# Mutating a nanobody against the ATP synthase gamma subunit

The starting design was a 124-residue nanobody modelled against a strand, a helix and neighbouring loops of the mitochondrial ATP synthase gamma subunit (ATPC) from Arabidopsis thaliana. Every structure and outcome here was computed, with nothing measured in a laboratory.

Target: ISTQVVRNRMKSVKNIQKITKAMKMVAASKLRAVQGRAENSRGLWQPFTALLGDNPSIDVKKSVVVTLSSDKGLCGGINSTVVKVSRALYKLNAGPEKEVQFVIVGEKAKAIMFRDSKNDIVLSVTELNKNPLNYAQVSVLADDILKNVEFDALRIVYNKFHSVVAFLPTVSTVLSPEIIEKESEIGGKLGELDSYEIEGGETKGEILQNLAEFQFSCVMFNAVLENACSEMGARMSAMDSSSRNAGEMLDRLTLTYNRTRQASITTELIEIISGASALEAAK

Starting nanobody: EVQLVESGGGVVQPGRSLRLSCAASGFTFDDYTMVWVRQAPGKGLEWIGNIYRSGSTQYNPSLKSLVTISRDDSTNTLYLQMNSLRAEDTAIYYCARYPKYYSWSGTRESFDYWGKGTLVTVSS

Computed backbone of the complex, before any changes:
Amino acid sequence: ISTQVVRNRMKSVKNIQKITKAMKMVAASKLRAVQGRAENSRGLWQPFTALLGDNPSIDVKKSVVVTLSSDKGLCGGINSTVVKVSRALYKLNAGPEKEVQFVIVGEKAKAIMFRDSKNDIVLSVTELNKNPLNYAQVSVLADDILKNVEFDALRIVYNKFHSVVAFLPTVSTVLSPEIIEKESEIGGKLGELDSYEIEGGETKGEILQNLAEFQFSCVMFNAVLENACSEMGARMSAMDSSSRNAGEMLDRLTLTYNRTRQASITTELIEIISGASALEAAK
Amino acid sequence: EVQLVESGGGVVQPGRSLRLSCAASGFTFDDYTMVWVRQAPGKGLEWIGNIYRSGSTQYNPSLKSLVTISRDDSTNTLYLQMNSLRAEDTAIYYCARYPKYYSWSGTRESFDYWGKGTLVTVSS
């Protein structure tokens, strides 16, 4: 192996180290830009959950798993984790007379799930994070999902942001108005809405539909922001590790370079001495 | 290539019923949510309803009592049954396909393929 081959490898590894350090800093900047918004969005739907009920384990006939993933890789286990949870939800909710479908957000989960879950994917949306998202834009996406997807329960799978070194796989469940109404008849929680319908002219069913749509939009908004934060934190960690590994490889290559260079110098010196000896003998 | 071809339009008297058809080709019809939309003269597009892969439907509340959407996956055909037609139902009726795979654009998603439409005129 030549000293030039080793030197070229050293240049490549040094460039990788520089690039991964830059990518870490970009991810850190993006995280700072979105973290506060994600944290502030966590309580948007809490009053509605108290009114509409929260029963994530409810047994329903039509479950839809909304899997949130990234469009870009190099973010640790963010994407494999949501796929793993989504597959577990499929196994728990599938059966005779029960249907489970997937809505996939992001290129990475799409790529993983397309190979073995293609027939169960009803909707796939990519490039959600190309532009900063606000509530209005996410509500339009939520409406697109609702128009394309029929469900008794939506289960949104995402990575809730905890810190730059930790994310928490989370499932948020939103029930259809029909399921909410059925569950409330036993407890009587929603009977009070009947008294309020007189002034608006809207039926109980129309009110429940609007509330469920709003709840879904709020949950989706938070989930998208949380997952973006977790992606950036995981990318920071992955880039830090890659940069350290590149540094270690560079150290090993430096040692190889010195050994190769020394061997080449020794060989050249032997040739010079041998050549000089041959010239003296010829004299 | 994806094609959607509407048929069944024409002139019909008020109070009568009409059934529109949409022949689909070039894609796996039973994998997609399908949609009916109409446009009255001088007005914008009005969503009529959609039909999911399962056969279940969702309708515009203002039209719910007047229309029925169905599909026949064995013939790749989408249907719109309209009853008790009125003069205000005069419009061009389009079938459309809701996209299953798309990149987010930041604005409301439009349907990825449309038919050319079939004109329904309700007059005496």
């Amino acid at each position: 192996i030549s000293t030039q081959v080793v030197r070229n490898r050293m240049k490549s590894v040094k460039n990788i180290q520089k690039i991964t350090k830059a990518m870490k800093m970009v991810a850190a900047s993006k995280l700072r830009a979105v973290q506060g918004r994600a944290e502030n969005s966590r309580g948007l739907w809490q009053p509605f959950t108290a009114l509409l009920g929260d029963n994530p384990s409810i047994d329903v006939k039509k479950s839809v798993v909304v899997t949130l993933s990234s469009d870009k890789g190099l973010c640790g286990g963010i994407n494999s984790t949501v796929v793993k949870v989504s597959r577990a939800l499929y196994k728990l909710n599938a059966g005779p007379e029960k249907e489970v479908q997937f809505v996939i957000v992001g290129e990475k989960a799409k790529a993983i799930m397309f190979r073995d879950s293609k027939n169960d994917i009803v909707l796939s949306v990519t490039e959600l994070n190309k532009n900063p998202l606000n509530y209005a834009q996410v509500s339009v996406l939520a409406d697109d999902i609702l128009k394309n997807v029929e469900f008794d329960a939506l289960r949104i799978v995402y990575n809730k942001f905890h810190s730059v070194v930790a994310f928490l796989p989370t499932v948020s469940t939103v029930l259809s108005p029909e399921i909410i109404e059925k569950e409330s008849e036993i407890g009587g929680k929603l009977g009070e809405l009947d008294s309020y319908e007189i002034e608006g002219g809207e039926t109980k069913g129309e009110i429940l539909q609007n509330l469920a749509e709003f709840q879904f939009s709020c949950v989706m908004f938070n989930a998208v922001l949380e997952n973006a934060c977790s992606e950036m934190g995981a990318r920071m960690s992955a880039m830090d590790s890659s940069s350290r590994n590149a540094g270690e490889m560079l150290d090993r290559l430096t040692l190889t370079y010195n050994r190769t260079r020394q061997a080449s110098i020794t060989t050249e010196l032997i040739e010079i001495i041998s050549g000089a000896s041959a010239l003296e003998a010829a004299k | 290539e994806v094609q959607l071809v509407e048929s069944g339009g024409g002139v019909v008297q008020p109070g009568r019923s009409l059934r529109l058809s949409c022949a689909a080709s070039g894609f796996t019809f039973d994998d997609y949510t399908m949609v009916w939309v109409r446009q009255a003269p001088g007005k914008g597009l009005e969503w009529i309803g959609n039909i999911y892969r399962s056969g279940s439907t969702q309708y515009n509340p203002s039209l719910k009592s007047l229309v029925t959407i169905s599909r026949d996956d064995s013939t790749n055909t989408l249907y719109l049954q309209m009853n008790s037609l009125r003069a205000e139902d005069t419009a061009i009726y389009y079938c459309a396909r809701y996209p299953k795979y798309y990149s987010w654009s930041g604005t409301r998603e439009s349907f990825d393929y449309w038919g050319k439409g079939t004109l329904v005129t309700v007059s005496s």

Numbering runs sequentially along each chain and follows no antibody scheme. The binder's CDR3 loop paired backbone to backbone with the target strand at S124 and T126, while CDR1 and CDR2 met target residues L146 to E150. Each mutant was built on and compared with the template, meaning the best design so far.

## 1. S103T and W104D

Binder S103 hydrogen-bonded to target T126. Its neighbour W104 paired with the backbone of that residue and lay against target V125, L128, Q137, V140 and L141. With both mutations present, the binder's hold was predicted to loosen greatly, and the template was kept.

No reliable pose emerged. A small, charged aspartate probably suited this mostly hydrophobic patch poorly, although the two mutations' effects could not be separated.

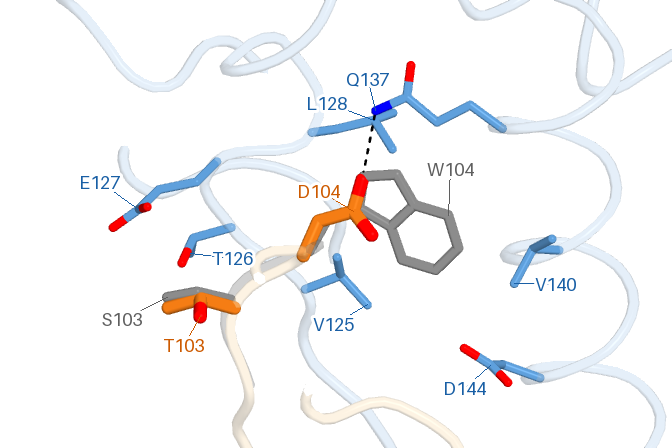
W104D and S103T near target V125, T126, L128 and V140, with old side chains gray, new ones orange and target residues blue. Dashes in these pictures mark polar contacts in a single prediction; the discussion ignores those that don't recur across predictions.

## 2. S56W, K100Q, S103T and W104M

Binder S56 hydrogen-bonded to target E150, and binder K100 contacted target I121, V122 and S124. The binder's S103 and W104 held target T126 and the hydrophobic patch. This mutant fell far short of the template in predicted binding and was dropped.

Its placement was uncertain. Disturbing CDR2 and CDR3 together may have removed too much support, but no single mutation could be blamed.

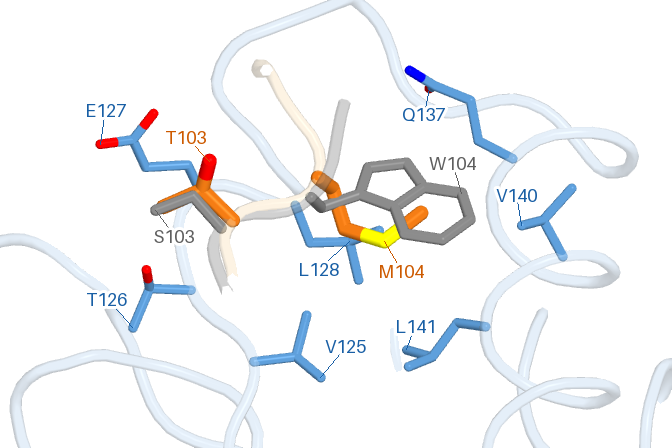
W104M and S103T beside target V125, T126, L128, V140 and L141.

## 3. K100I

Binder K100 hydrogen-bonded to the backbone of target I121, rested on V122 and paired its own backbone with S124. Against the template, the computed effect of K100I was strongly negative, so lysine stayed.

The complex could not be modelled confidently. Losing the lysine's side-chain contacts may have unsettled the strand pairing in this template.

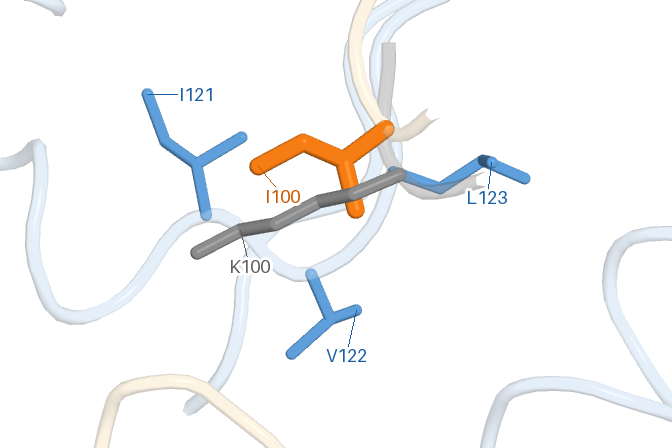
K100I beside target I121, V122 and L123.

## 4. K100F

Phenylalanine replaced the same lysine, which touched target I121, V122 and S124. With K100F in place, the modelled grip weakened sharply, and lysine again stayed.

There was no dependable pose to inspect. Like isoleucine, phenylalanine lacks a side-chain hydrogen-bond donor, which this template may have needed.

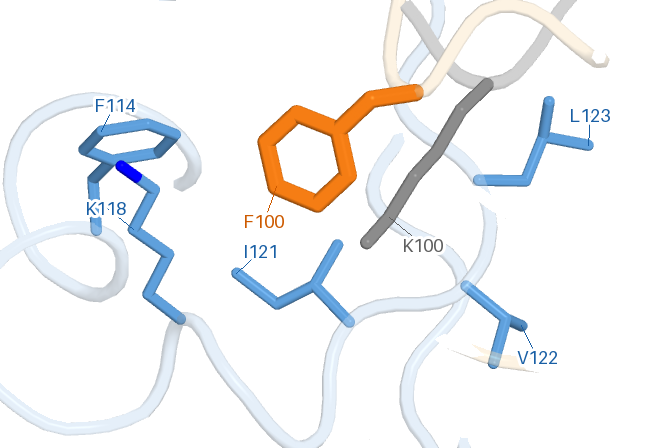
K100F near target F114, K118, I121, V122 and L123.

## 5. V35A

Binder V35, in CDR1, had no consistent contact with the target. The alanine mutant roughly matched the template in predicted binding and was not retained.

Alanine made no lasting contact either. Nearby hydrogen bonds to the backbone of target K147 and N148 changed partners, with gains and losses apparently cancelling.

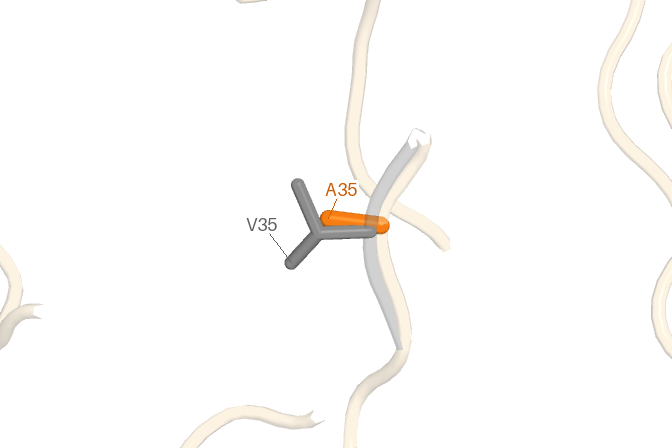
V35A, with the old binder laid onto the new pose and no target residue close enough to draw.

## 6. V35H

Histidine next replaced binder V35, which sat out of the target's reach. The computed outcome was positive for binding, and this mutant became the template.

Binder H35 pressed against target K147 and hydrogen-bonded to N148. Binder Y52 gained a bond to the backbone of target K147, while binder P99 lost its bond to target N148. The longer, polar histidine probably bridged a gap that neither valine nor alanine could span.

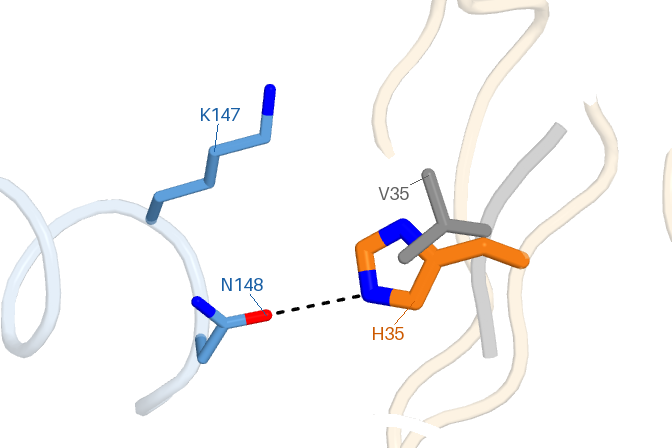
V35H beside target K147 and N148.

## 7. Y98L

In the new template, binder Y98 hydrogen-bonded to target D144 and leaned on N148. Given leucine here, the hold was predicted to loosen, so the mutation was discarded.

Leucine touched target K147 and N148 but could not bond to D144, and binder H35 lost its bond to target N148. The flat aromatic ring may have helped organize this junction.

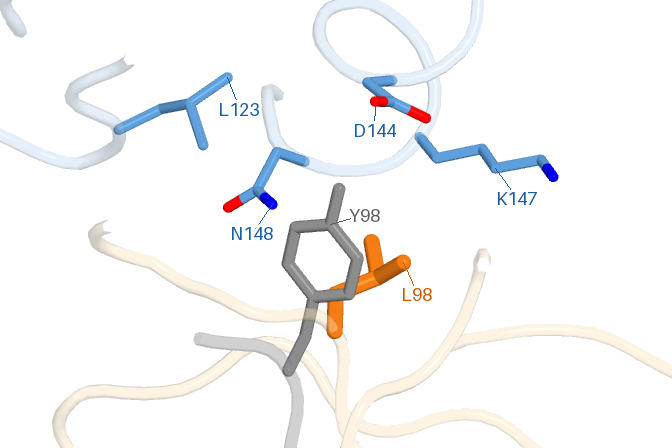
Y98L among target L123, D144, K147 and N148.

## 8. Y102R

Binder Y102 lay against target L123 and V125, paired with the backbone of S124 and T126, and hydrogen-bonded to D144. The arginine mutant was predicted to bind about as well as the template, which stayed unchanged.

Arginine preserved the backbone pairing and formed a salt bridge with target D144. That attraction plausibly offset the lost hydrophobic packing.

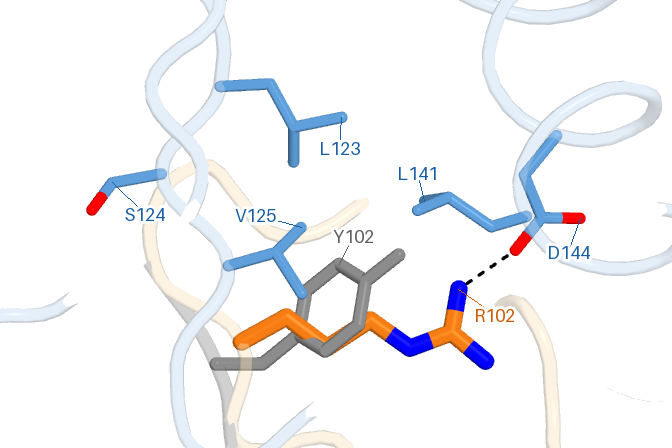
Y102R beside target L123, S124, V125, L141 and D144.

## 9. Y52K

Binder Y52 hydrogen-bonded to the backbone of target K147 and covered N148, V149 and E150. Relative to the template, computed binding was essentially flat, and tyrosine was kept.

Lysine lost the hydrogen bond but covered the same residues, suggesting that its long carbon chain could stand in for the ring.

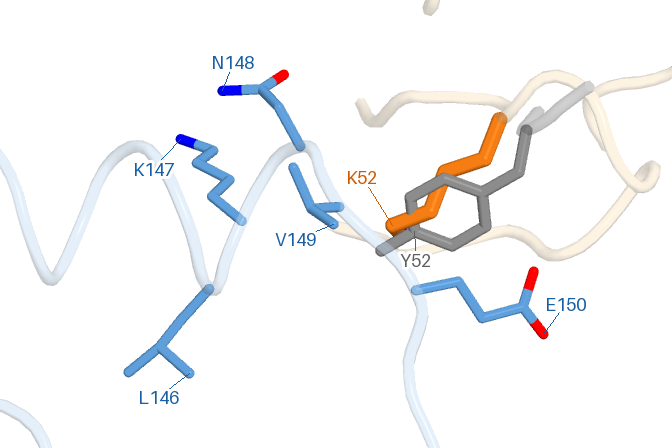
Y52K along target L146 to E150.

## 10. Y98F

This mutation removed only the hydroxyl of binder Y98, the residue bonded to target D144 and resting on N148. With Y98F present, the predicted hold tightened slightly, and it joined V35H in the template.

Phenylalanine nestled against target L123, D144 and N148. Taken with the leucine mutant, this suggested that the ring mattered more than the hydrogen bond.

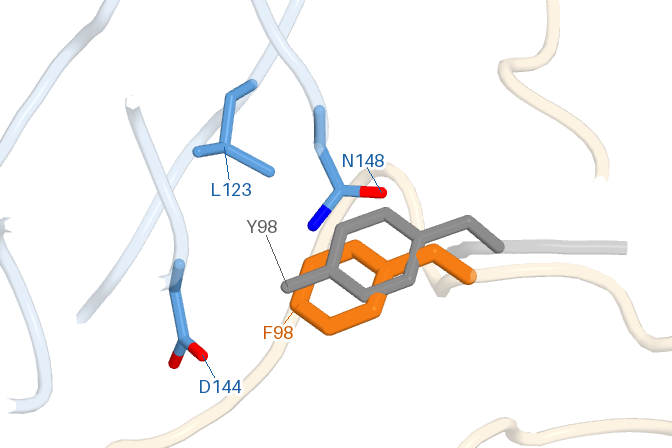
Y98F among target L123, D144 and N148.

## 11. G106L

Binder G106, in CDR3, only grazed target Q137. The binder carrying G106L underperformed the template in predicted binding and was set aside.

Leucine merely brushed target E127, yet the pose shifted and binder H35 lost its bond to target N148. Glycine may have allowed a loop shape that leucine could not easily adopt.

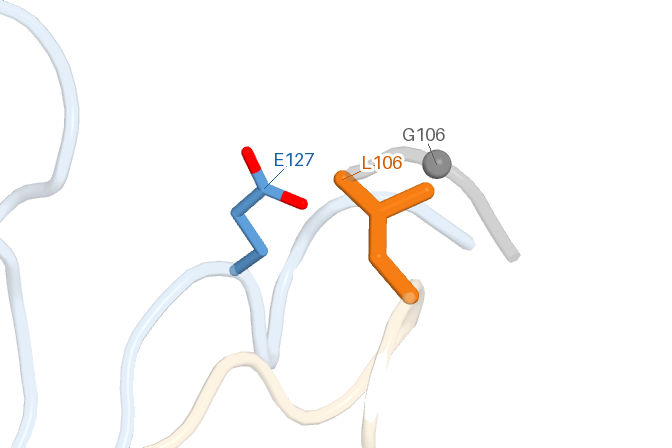
G106L near target E127, with the old binder laid onto the new pose.

## 12. Q58M

Binder Q58, in CDR2, made only glancing contact with target L146 and K147. The computed comparison favored Q58M for binding, and it was carried into the template.

Methionine lightly touched the same residues and target Q209. Binder H35 regained packing against target K147, while binder K100 lost contact with target V122 and binder R108 lost a salt bridge to target D144. These mixed changes did not clearly explain the gain.

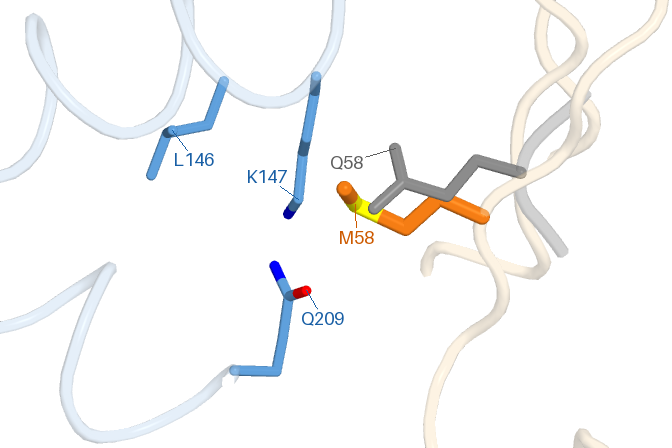
Q58M near target L146, K147 and Q209.

## 13. K100L

By now, binder K100 retained only its backbone bond to target S124. With leucine substituted, the hold was predicted to stay about level, and the template was unchanged.

The backbone bond survived, and binder S110 gained a hydrogen bond to target D144. Lysine may have become dispensable once its side-chain contacts had gone, or leucine may simply have fitted better than isoleucine and phenylalanine. The differing templates left this open.

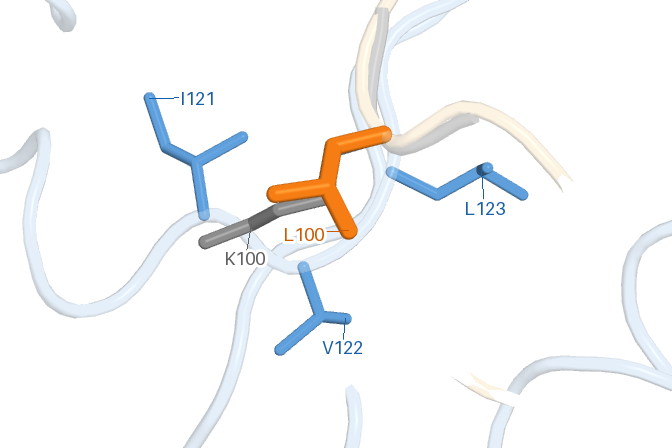
K100L beside target I121, V122 and L123.

## 14. T107I

Binder T107 made marginal contact with target V140. The isoleucine mutant trailed the template in modelled binding and was not kept.

Isoleucine found no stable contact, the pose moved, and binder H35 came away from target K147. An indirect effect on the shape of CDR3 was one possible cause.

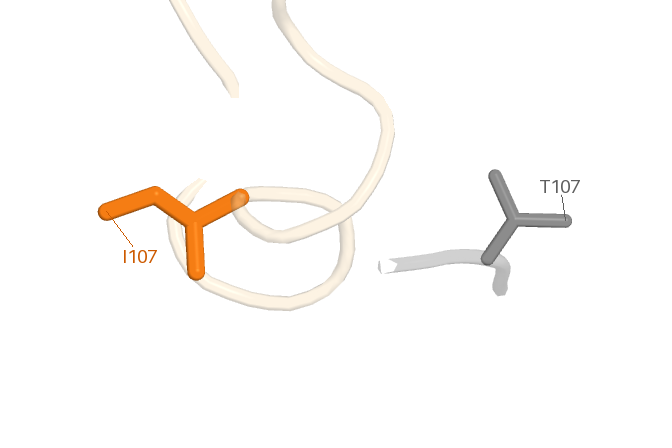
T107I, with the old binder laid onto the new pose and no target residue near enough to draw.

## What this target wants from a binder

The best design carried V35H, Q58M and Y98F. It had a confidently modelled interface and was predicted to bind far better than the start.

Final nanobody: EVQLVESGGGVVQPGRSLRLSCAASGFTFDDYTMHWVRQAPGKGLEWIGNIYRSGSTMYNPSLKSLVTISRDDSTNTLYLQMNSLRAEDTAIYYCARFPKYYSWSGTRESFDYWGKGTLVTVSS

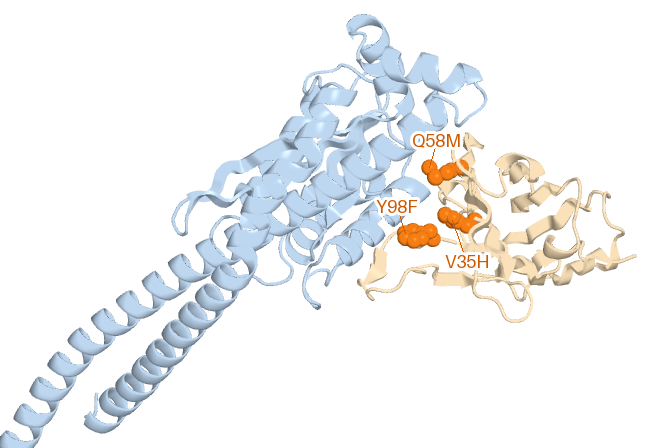
The final complex, with the target pale blue, the binder pale orange and the side chains changed by V35H, Q58M and Y98F as orange spheres.

The predictions favor a CDR3 whose backbone at positions 100, 102 and 104 pairs with target S124 and T126, with binder W104 covering the adjacent hydrophobic patch. Around target K147 and N148, they favor a binder with a hydrogen-bonding histidine at 35, an aromatic ring at 98 and, for less clear reasons, methionine at 58. Small polar binder residues complete the site, with T33 and N50 bonding to the target backbone, and S54 and S56 to target E150.

Binder position 52 tolerated lysine and 102 tolerated arginine, without predicted gain. The predictions argue against leucine at 98, and against larger hydrophobic residues at 106 and 107, even though those two hardly met the target. Lysine is the safest choice at 100, where isoleucine and phenylalanine fared badly early and leucine was tolerated later. Replacing W104 also looks risky, although it was only ever changed alongside other residues.